Side chains at a minibinder's interface with a bacterial phosphoesterase

The surface that the binder covered was a patch of hydrophobic strand residues bordered by loops rich in tyrosine, proline and charged side chains. It belonged to a bacterial calcineurin-like phosphoesterase domain-containing protein. Every structure here, and every gain, loss or lack of change in binding, was computed rather than measured.

Target sequence: MVYFIADTHFGEENIRLYENRPFVDITEMDNVLQKRWNSRVNQQDTIYVLGDFGANGQEKEILAQLNGRKFLVKGNHDIQTNQYYRDCGFMEVYDYPIIFKDFWILSHEPLYVNTNMPYANIFGHVHNSPIFKTYSNQHYCVSVERTQYAPISFDEIIMTIQKSNNS

Starting minibinder, 84 residues: MRRIASKEEILESAKELWKFVLENHLAGFAPSKVNENTNIFILVSKRGVIFEAPNKNGIIGQKEAKTFEEIEKALEEVLEEIKK

The predicted pose of the binder on its target:
């Protein structure tokens, strides 16, 4: 099964405070994020982290506790080298948006979509900003503030978009 | 239904898209038809531009530009990979 998540910011106290995340401290935030990740993702599953993973110098330790085959599409806060992230436990790391299943563009920031393109975007970055919708017929945001601090599956994303188009 | 784009058209599209991405703090994506059977994909972040296209065997090749000055070389390299 394929999952998506973005903006975990493991170990990043400033983000917990700035985004007003519903956790009493950084320890609770990291524990809930790990628990909700592992409650959905099994070791055989694939997960794309669409940027701003965090870990505050403990990336290897955190990744060792997380299930699944992990891929990182870097955001601006993912400042280490691609090799560093691979050594910590990511299967692959991307500096650029990537194409998934020939139609889906995976990016950290929202994708500027030319109106004539038959492509869709899964993205993070915007957290819970009211300027951005969680989804449309061509976009889905997987920032943890929008997904109850858990990964969301590709099948759930598709079902949500299809259901809204048919309503 | 898309017309075939010249190298010069693709180069200018990549430059304009990257400028737009940098100005607006977005990501960027554009397909361009390079011959009857092949699209090149332009993928853009704040870090640069990547051109992506299949070679004759369908294996996906990528060429990256991290500066504006590198864009033309990266495009030329991926266009050569399409021929292999």
């Amino acid at each position: 099964m394929v999952y998506f998540i973005a903006d975990t910011h493991f170990g990043e106290e400033n983000i917990r405070l700035y985004e007003n995340r519903p956790f009493v401290d950084i320890t609770e935030m990291d524990n809930v994020l790990q628990k909700r990740w592992n409650s959905r993702v099994n070791q055989q599953d694939t997960i794309y982290v669409l940027g701003d993973f965090g870990a505050n110098g403990q990336e290897k330790e955190i990744l060792a506790q997380l299930n699944g085959r992990k891929f990182l599409v870097k955001g601006n806060h993912d400042i280490q080298t691609n090799q560093y992230y691979r050594d910590c436990g990511f299967m692959e790391v991307y500096d650029y948006p990537i194409i998934f299943k020939d139609f889906w563009i995976l990016s950290h920031e929202p994708l500027y979509v030319n109106t004539n393109m038959p492509y869709a975007n899964i993205f993070g970055h915007v957290h819970n900003s009211p300027i951005f919708k969680t989804y449309s017929n061509q976009h889905y945001c997987v920032s943890v503030e929008r997904t109850q601090y858990a990964p969301i599956s590709f099948d759930e994303i598709i079902m949500t978009i299809q259901k809204s188009n048919n309503s | 239904m898309r017309r075939i784009a010249s190298k010069e058209e693709i180069l200018e599209s990549a430059k304009e898209l990257w400028k737009f991405v940098l100005e607006n703090h977005l990501a960027g994506f554009a397909p361009s038809k390079v011959n009857e059977n092949t699209n090149i994909f332009i993928l853009v972040s704040k870090r640069g531009v990547i051109f992506e296209a299949p070679n004759k065997n369908g294996i996906i090749g990528q060429k990256e530009a991290k500066t504006f000055e590198e864009i033309e070389k990266a495009l030329e390299e991926v266009l050569e990979e399409i021929k292999k």

In the first design, Ala27Glu changed a binder loop residue that lay against target Glu109 and Leu111 and formed backbone hydrogen bonds with Pro110 and Tyr112. If this mutation were made, binding would be expected to suffer severely. The variant could not be placed reliably on the target. Probably the glutamate was too long for the site, and its charge unwelcome beside target Glu109.

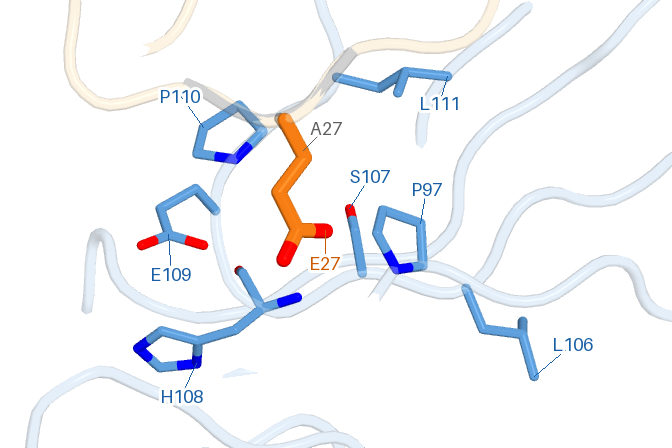
Ala27Glu overlaid on the earlier pose near target Glu109, Pro110 and Leu111, with the old side chain gray, the new one orange and target residues blue. Here and below, any dashes link polar atoms that lie close in one sampled model; only those that persist from model to model count as bonds in the text.

The second design paired Leu26Val with Pro54Arg. The binder's loop residue Leu26 rested on target Pro110, while Pro54, in its third strand, had no lasting contact. Given these mutations, the model expected greatly improved binding, and this became the running best. Val26 only grazed target Glu109 and Pro110, but Arg54 reached Ile99 and formed a salt bridge with Asp102. Those new contacts offered a plausible explanation, although neither mutation was tried alone.

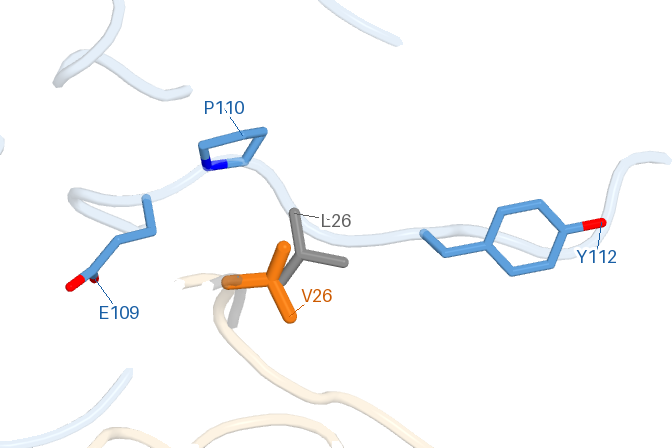
Leu26Val beside target Glu109, Pro110 and Tyr112.

Arg47Tyr replaced a binder loop arginine that lay against target Lys74 despite their like charges, hydrogen-bonded to the Gly75 backbone and formed a salt bridge with Asp95. According to the prediction, it made the binder much worse at holding the target. The tyrosine kept only the packing against Asp95, suggesting that a ring could not stand in for arginine's polar interactions.

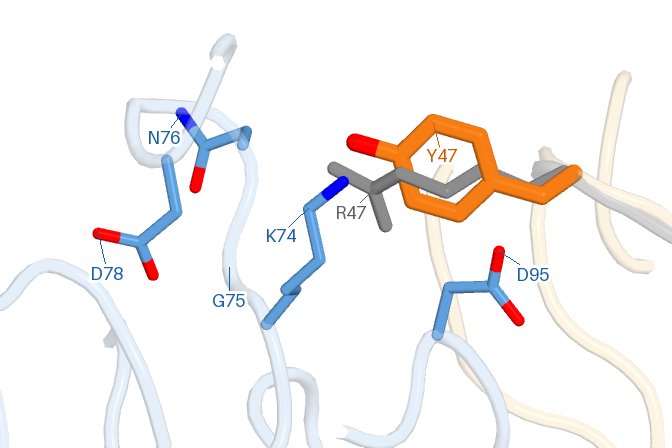
Arg47Tyr near target Lys74, Gly75 and Asp95.

Another design combined Arg47Gln, at the same site, with Phe29Val in the binder's first strand, where the ring sat among target Ile105, Leu111 and Tyr119. This variant was predicted to engage the target far less strongly than the running best did. No dependable bound arrangement emerged. Lost hydrophobic bulk, lost charge or both could have been responsible.

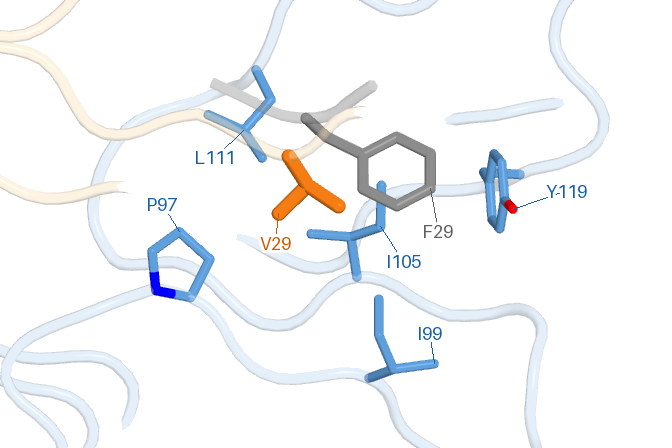
Phe29Val among target Ile99, Ile105, Leu111 and Tyr119.

Ile50Leu altered a residue in the binder's third strand that leaned on target Tyr96. Following this mutation, predicted binding was enhanced, and the leucine was carried forward. It still met Tyr96, while binder Lys46 gained contact with target Asn76, and binder Ala27 and Leu43 lost theirs with target Leu111 and Ile99, respectively. Leucine's branching may have suited the ring better, but the contacts did not clearly explain the gain.

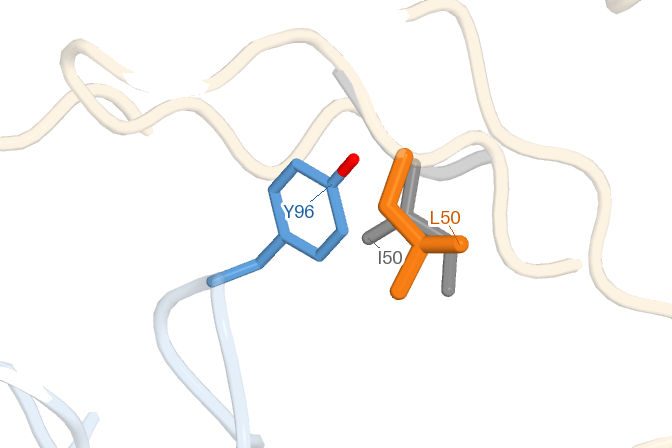
Ile50Leu against target Tyr96.

Gly48Phe added a ring to the same strand, where glycine had only brushed target Tyr96. Were this mutation made, modelled binding would be badly compromised. Phe48 lay against target Asp95 and Tyr96, and the Leu111 and Ile99 contacts returned. However, binder Lys46 left target Asn76, and binder Arg47 lost its hold on Lys74 and Gly75. The added bulk seemed to have displaced the adjoining loop.

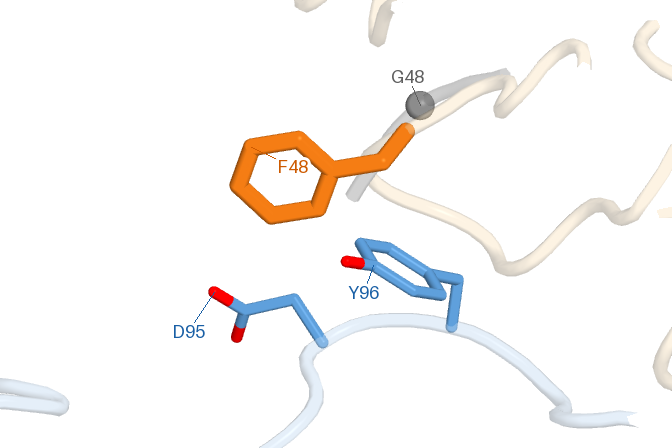
Gly48Phe beside target Asp95 and Tyr96.

Phe29Asn and Phe41Trp changed neighboring binder strands. Both phenylalanines touched target Ile99 and Tyr119, and Phe29 also reached Ile105, Leu111 and Met117. Given this pair, the model expected sharply diminished binding. Trp41 kept the same partners, whereas Asn29 retained only Ile105 and Leu111. A small polar amide in a hydrophobic patch was a likely liability, though the tryptophan could also have contributed.

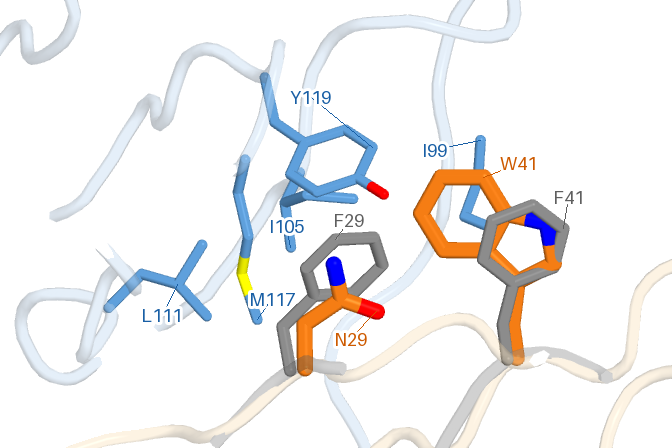
Phe29Asn and Phe41Trp near target Ile99, Ile105, Leu111 and Tyr119.

Gly48Pro revisited the glycine at the fringe of target Tyr96. In the prediction, it left the binder far worse at holding the target. Pro48 found no stable partner and the binder shifted, losing packing against target Lys74, Asn76 and Glu109 while gaining some on Tyr112. Taken with the phenylalanine result, this suggested that the position needed glycine's small size or backbone freedom.

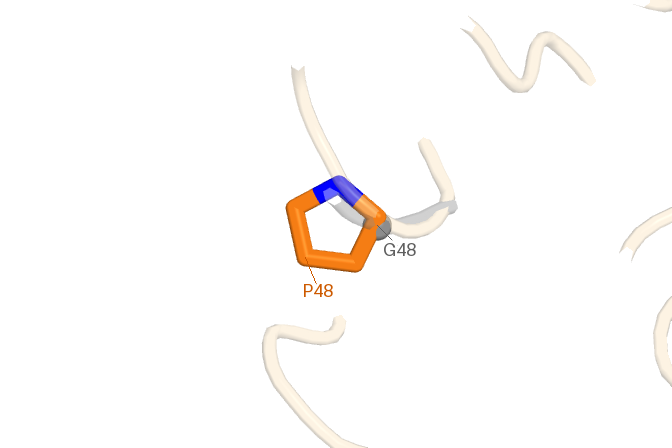
Gly48Pro with the old binder overlaid on the new pose and no target residue close enough to draw.

Ser32Tyr changed a residue in the binder's first strand that had no consistent contact with the target. The variant was computed to engage the target more strongly than the running best did, and took its place. The tyrosine made no consistent contact either, so the contacts left the gain unexplained. Tyrosine's general preference for strands may have helped the binder's own fold.

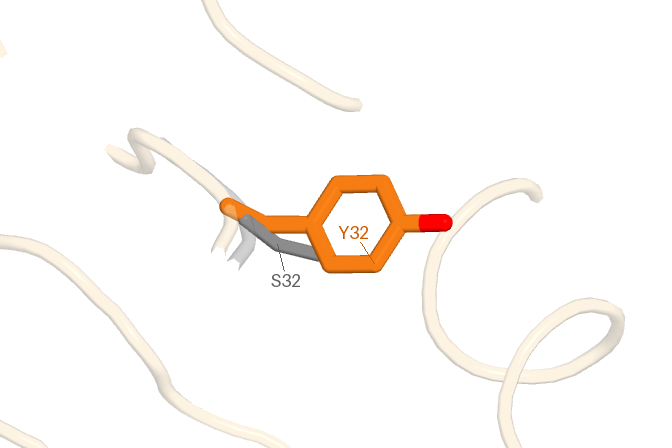
Ser32Tyr, with no target residue close enough to draw.

Phe20Met and Ala27Tyr came together. Phe20, in the binder's first helix, rested on target Tyr112, while Ala27 touched Leu111 and bonded to the backbones of Pro110 and Tyr112. Following these mutations, predicted binding was greatly reduced. Met20 fell out of contact. Tyr27 spread across target Pro97, Ser107, His108, Glu109 and Leu111, but lost the hydrogen bond to Tyr112. Both substitutions thus gave up a link to Tyr112, which may have outweighed the extra packing.

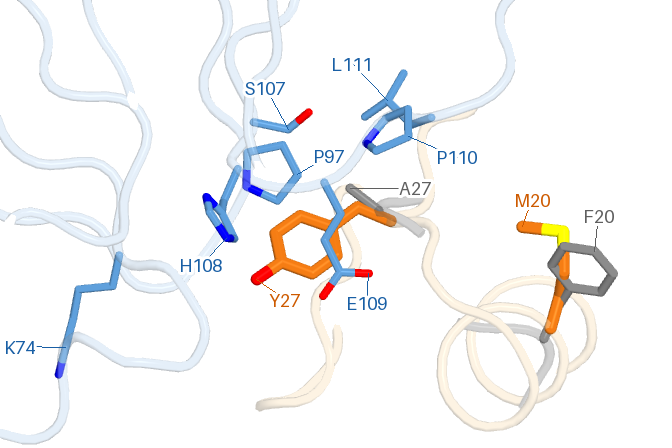
Ala27Tyr and Phe20Met, with target Pro97, Ser107, His108, Glu109 and Leu111.

Ala27Ser made a smaller change to that alanine beside target Leu111. If it were made, binding would be expected to stay about the same, and the running best kept alanine. Ser27 preserved both backbone bonds and traded the Leu111 contact for a hydrogen bond to the backbone of target Glu109. The site apparently tolerated polarity in a small side chain.

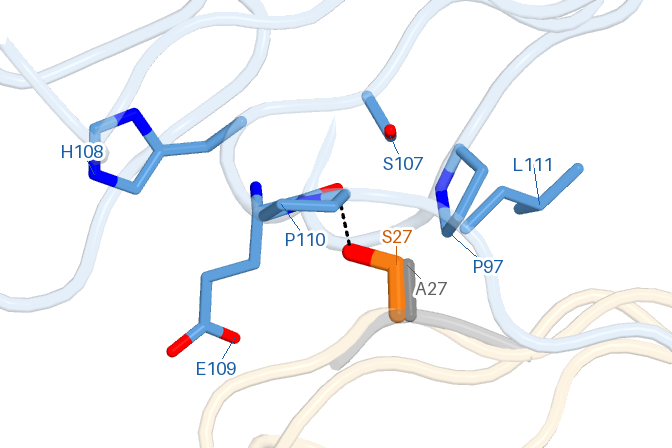
Ala27Ser beside target Glu109, Pro110 and Leu111.

Val26Ala shortened a binder loop residue that skimmed target Glu109, Pro110 and Tyr112. Given this mutation, the model expected essentially unaltered binding, and valine stayed. Alanine still grazed Glu109 and Pro110, so neither side chain seemed to contribute much.

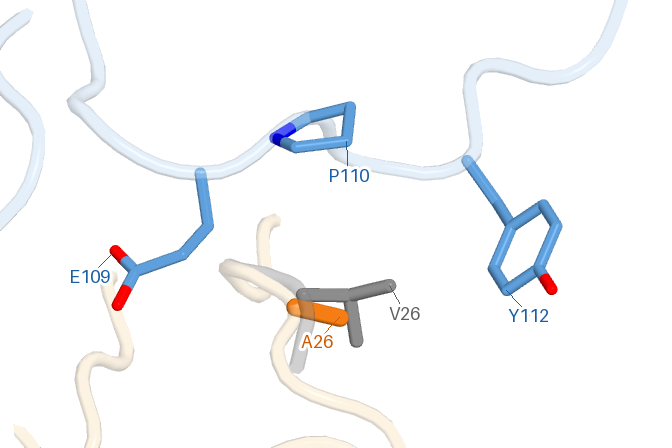
Val26Ala near target Glu109, Pro110 and Tyr112.

Leu43Ile reshaped a residue in the binder's second strand that sat on target Pro97. According to the prediction, it made the binder worse at holding the target. Ile43 still met Pro97, but binder Arg47 no longer lay against target Lys74. Branching closer to the backbone may have changed how the strand was seated.

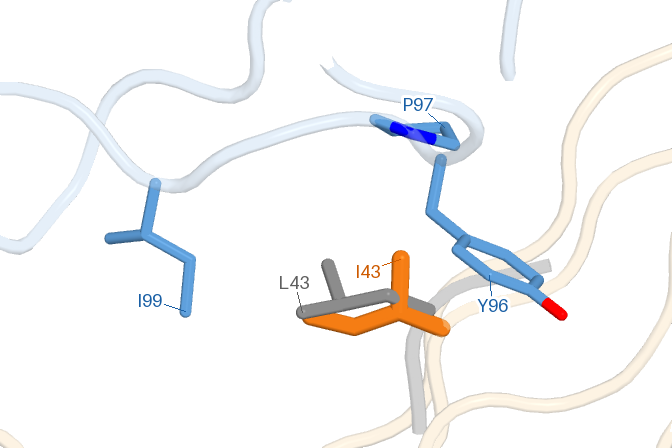
Leu43Ile near target Tyr96, Pro97 and Ile99.

Phe20Tyr added a hydroxyl to the binder ring that rested on target Tyr112. The modelled variant engaged the target about as strongly as the running best did, and was not adopted. The contact with Tyr112 persisted, suggesting that either ring served.

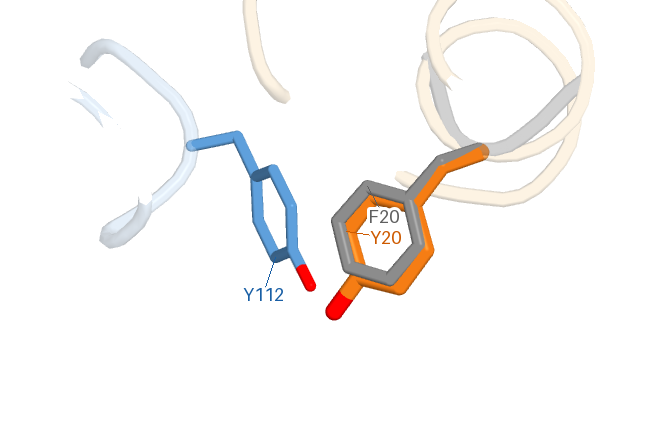
Phe20Tyr against target Tyr112.

Val44Glu put a charge in the binder's second strand, where valine made only glancing contact with target Pro97. Following this mutation, computed binding fell steeply. The model could not settle on a placement for the binder. Since valine had offered the target so little, glutamate may have disturbed the binder's own packing or been repelled by target Glu109.

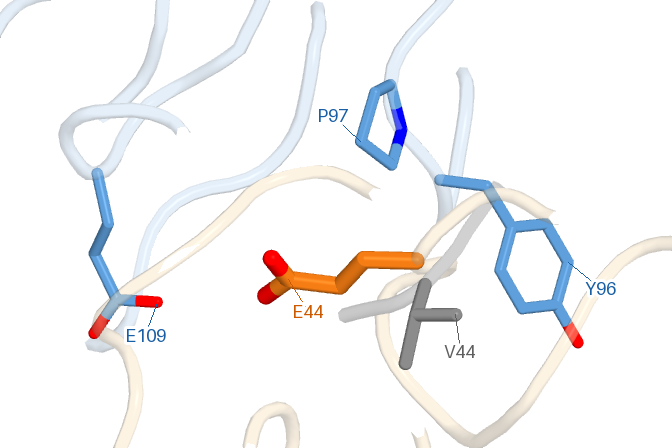
Val44Glu overlaid on the earlier pose near target Tyr96, Pro97 and Glu109.

Phe29Met was combined with Leu43Trp. Binder Phe29 had nestled among target Ile99, Ile105, Leu111 and Tyr119, and Leu43 against Pro97. If both mutations were made, binding would be expected to weaken. Met29 touched target Val113 and Tyr119 and formed a backbone hydrogen bond with Tyr112, while Trp43 covered Pro97, Ile99 and Ile105. Binder Pro31 and Phe41 lost target Tyr119, and binder Arg54 lost Ile99. Tryptophan may have partly filled the space phenylalanine vacated, but the two effects could not be separated.

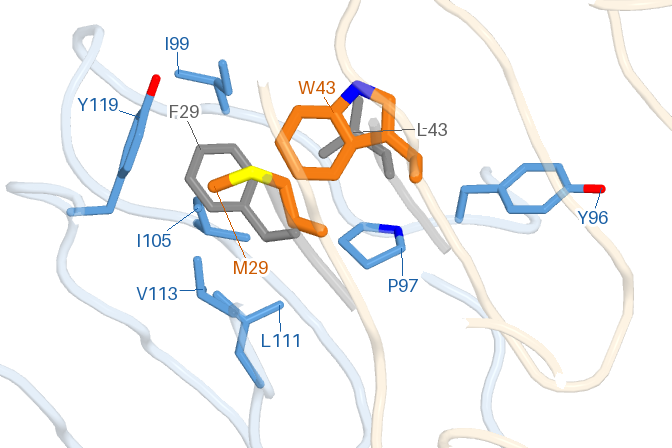
Phe29Met and Leu43Trp among target Pro97, Ile99, Ile105, Val113 and Tyr119.

The best design overall carried Leu26Val, Ser32Tyr, Ile50Leu and Pro54Arg. Its interface was modelled with confidence, and it was predicted to bind far better than the starting design.

Final sequence: MRRIASKEEILESAKELWKFVLENHVAGFAPYKVNENTNIFILVSKRGVLFEARNKNGIIGQKEAKTFEEIEKALEEVLEEIKK

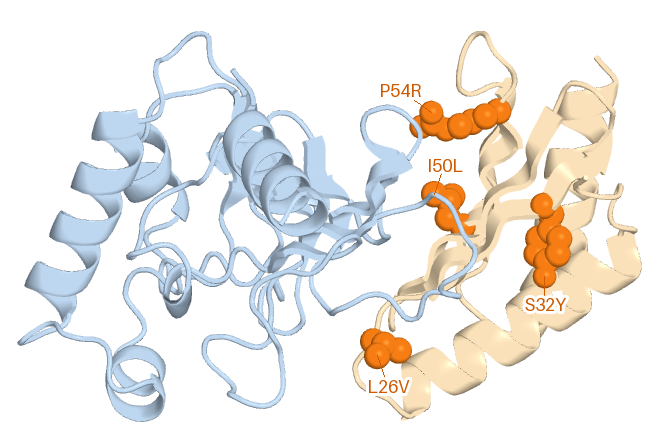
The whole final complex, with the target pale blue, the binder pale orange and the side chains that differ from the start as orange spheres.

The predictions favored a hydrophobic center, with binder Phe29, Pro31 and Phe41 covering target Ile99, Ile105, Leu111, Met117 and Tyr119. Every design that replaced Phe29 fared worse, although each carried a second mutation. Leucine was preferred to isoleucine both at binder position 43, on target Pro97, and at 50, on Tyr96.

Around that center, they favored alanine or serine at binder position 27, bonded to the target's backbone, an aromatic ring at 20 against target Tyr112, and arginine at 47 near target Gly75 and Asp95. Binder Arg54, on target Ile99, was favored in company with Val26, and Tyr32 helped without any lasting contact. The changes to avoid, on these predictions, were glutamate at binder positions 27 or 44, tyrosine at 47, and a bulky or rigid replacement for Gly48.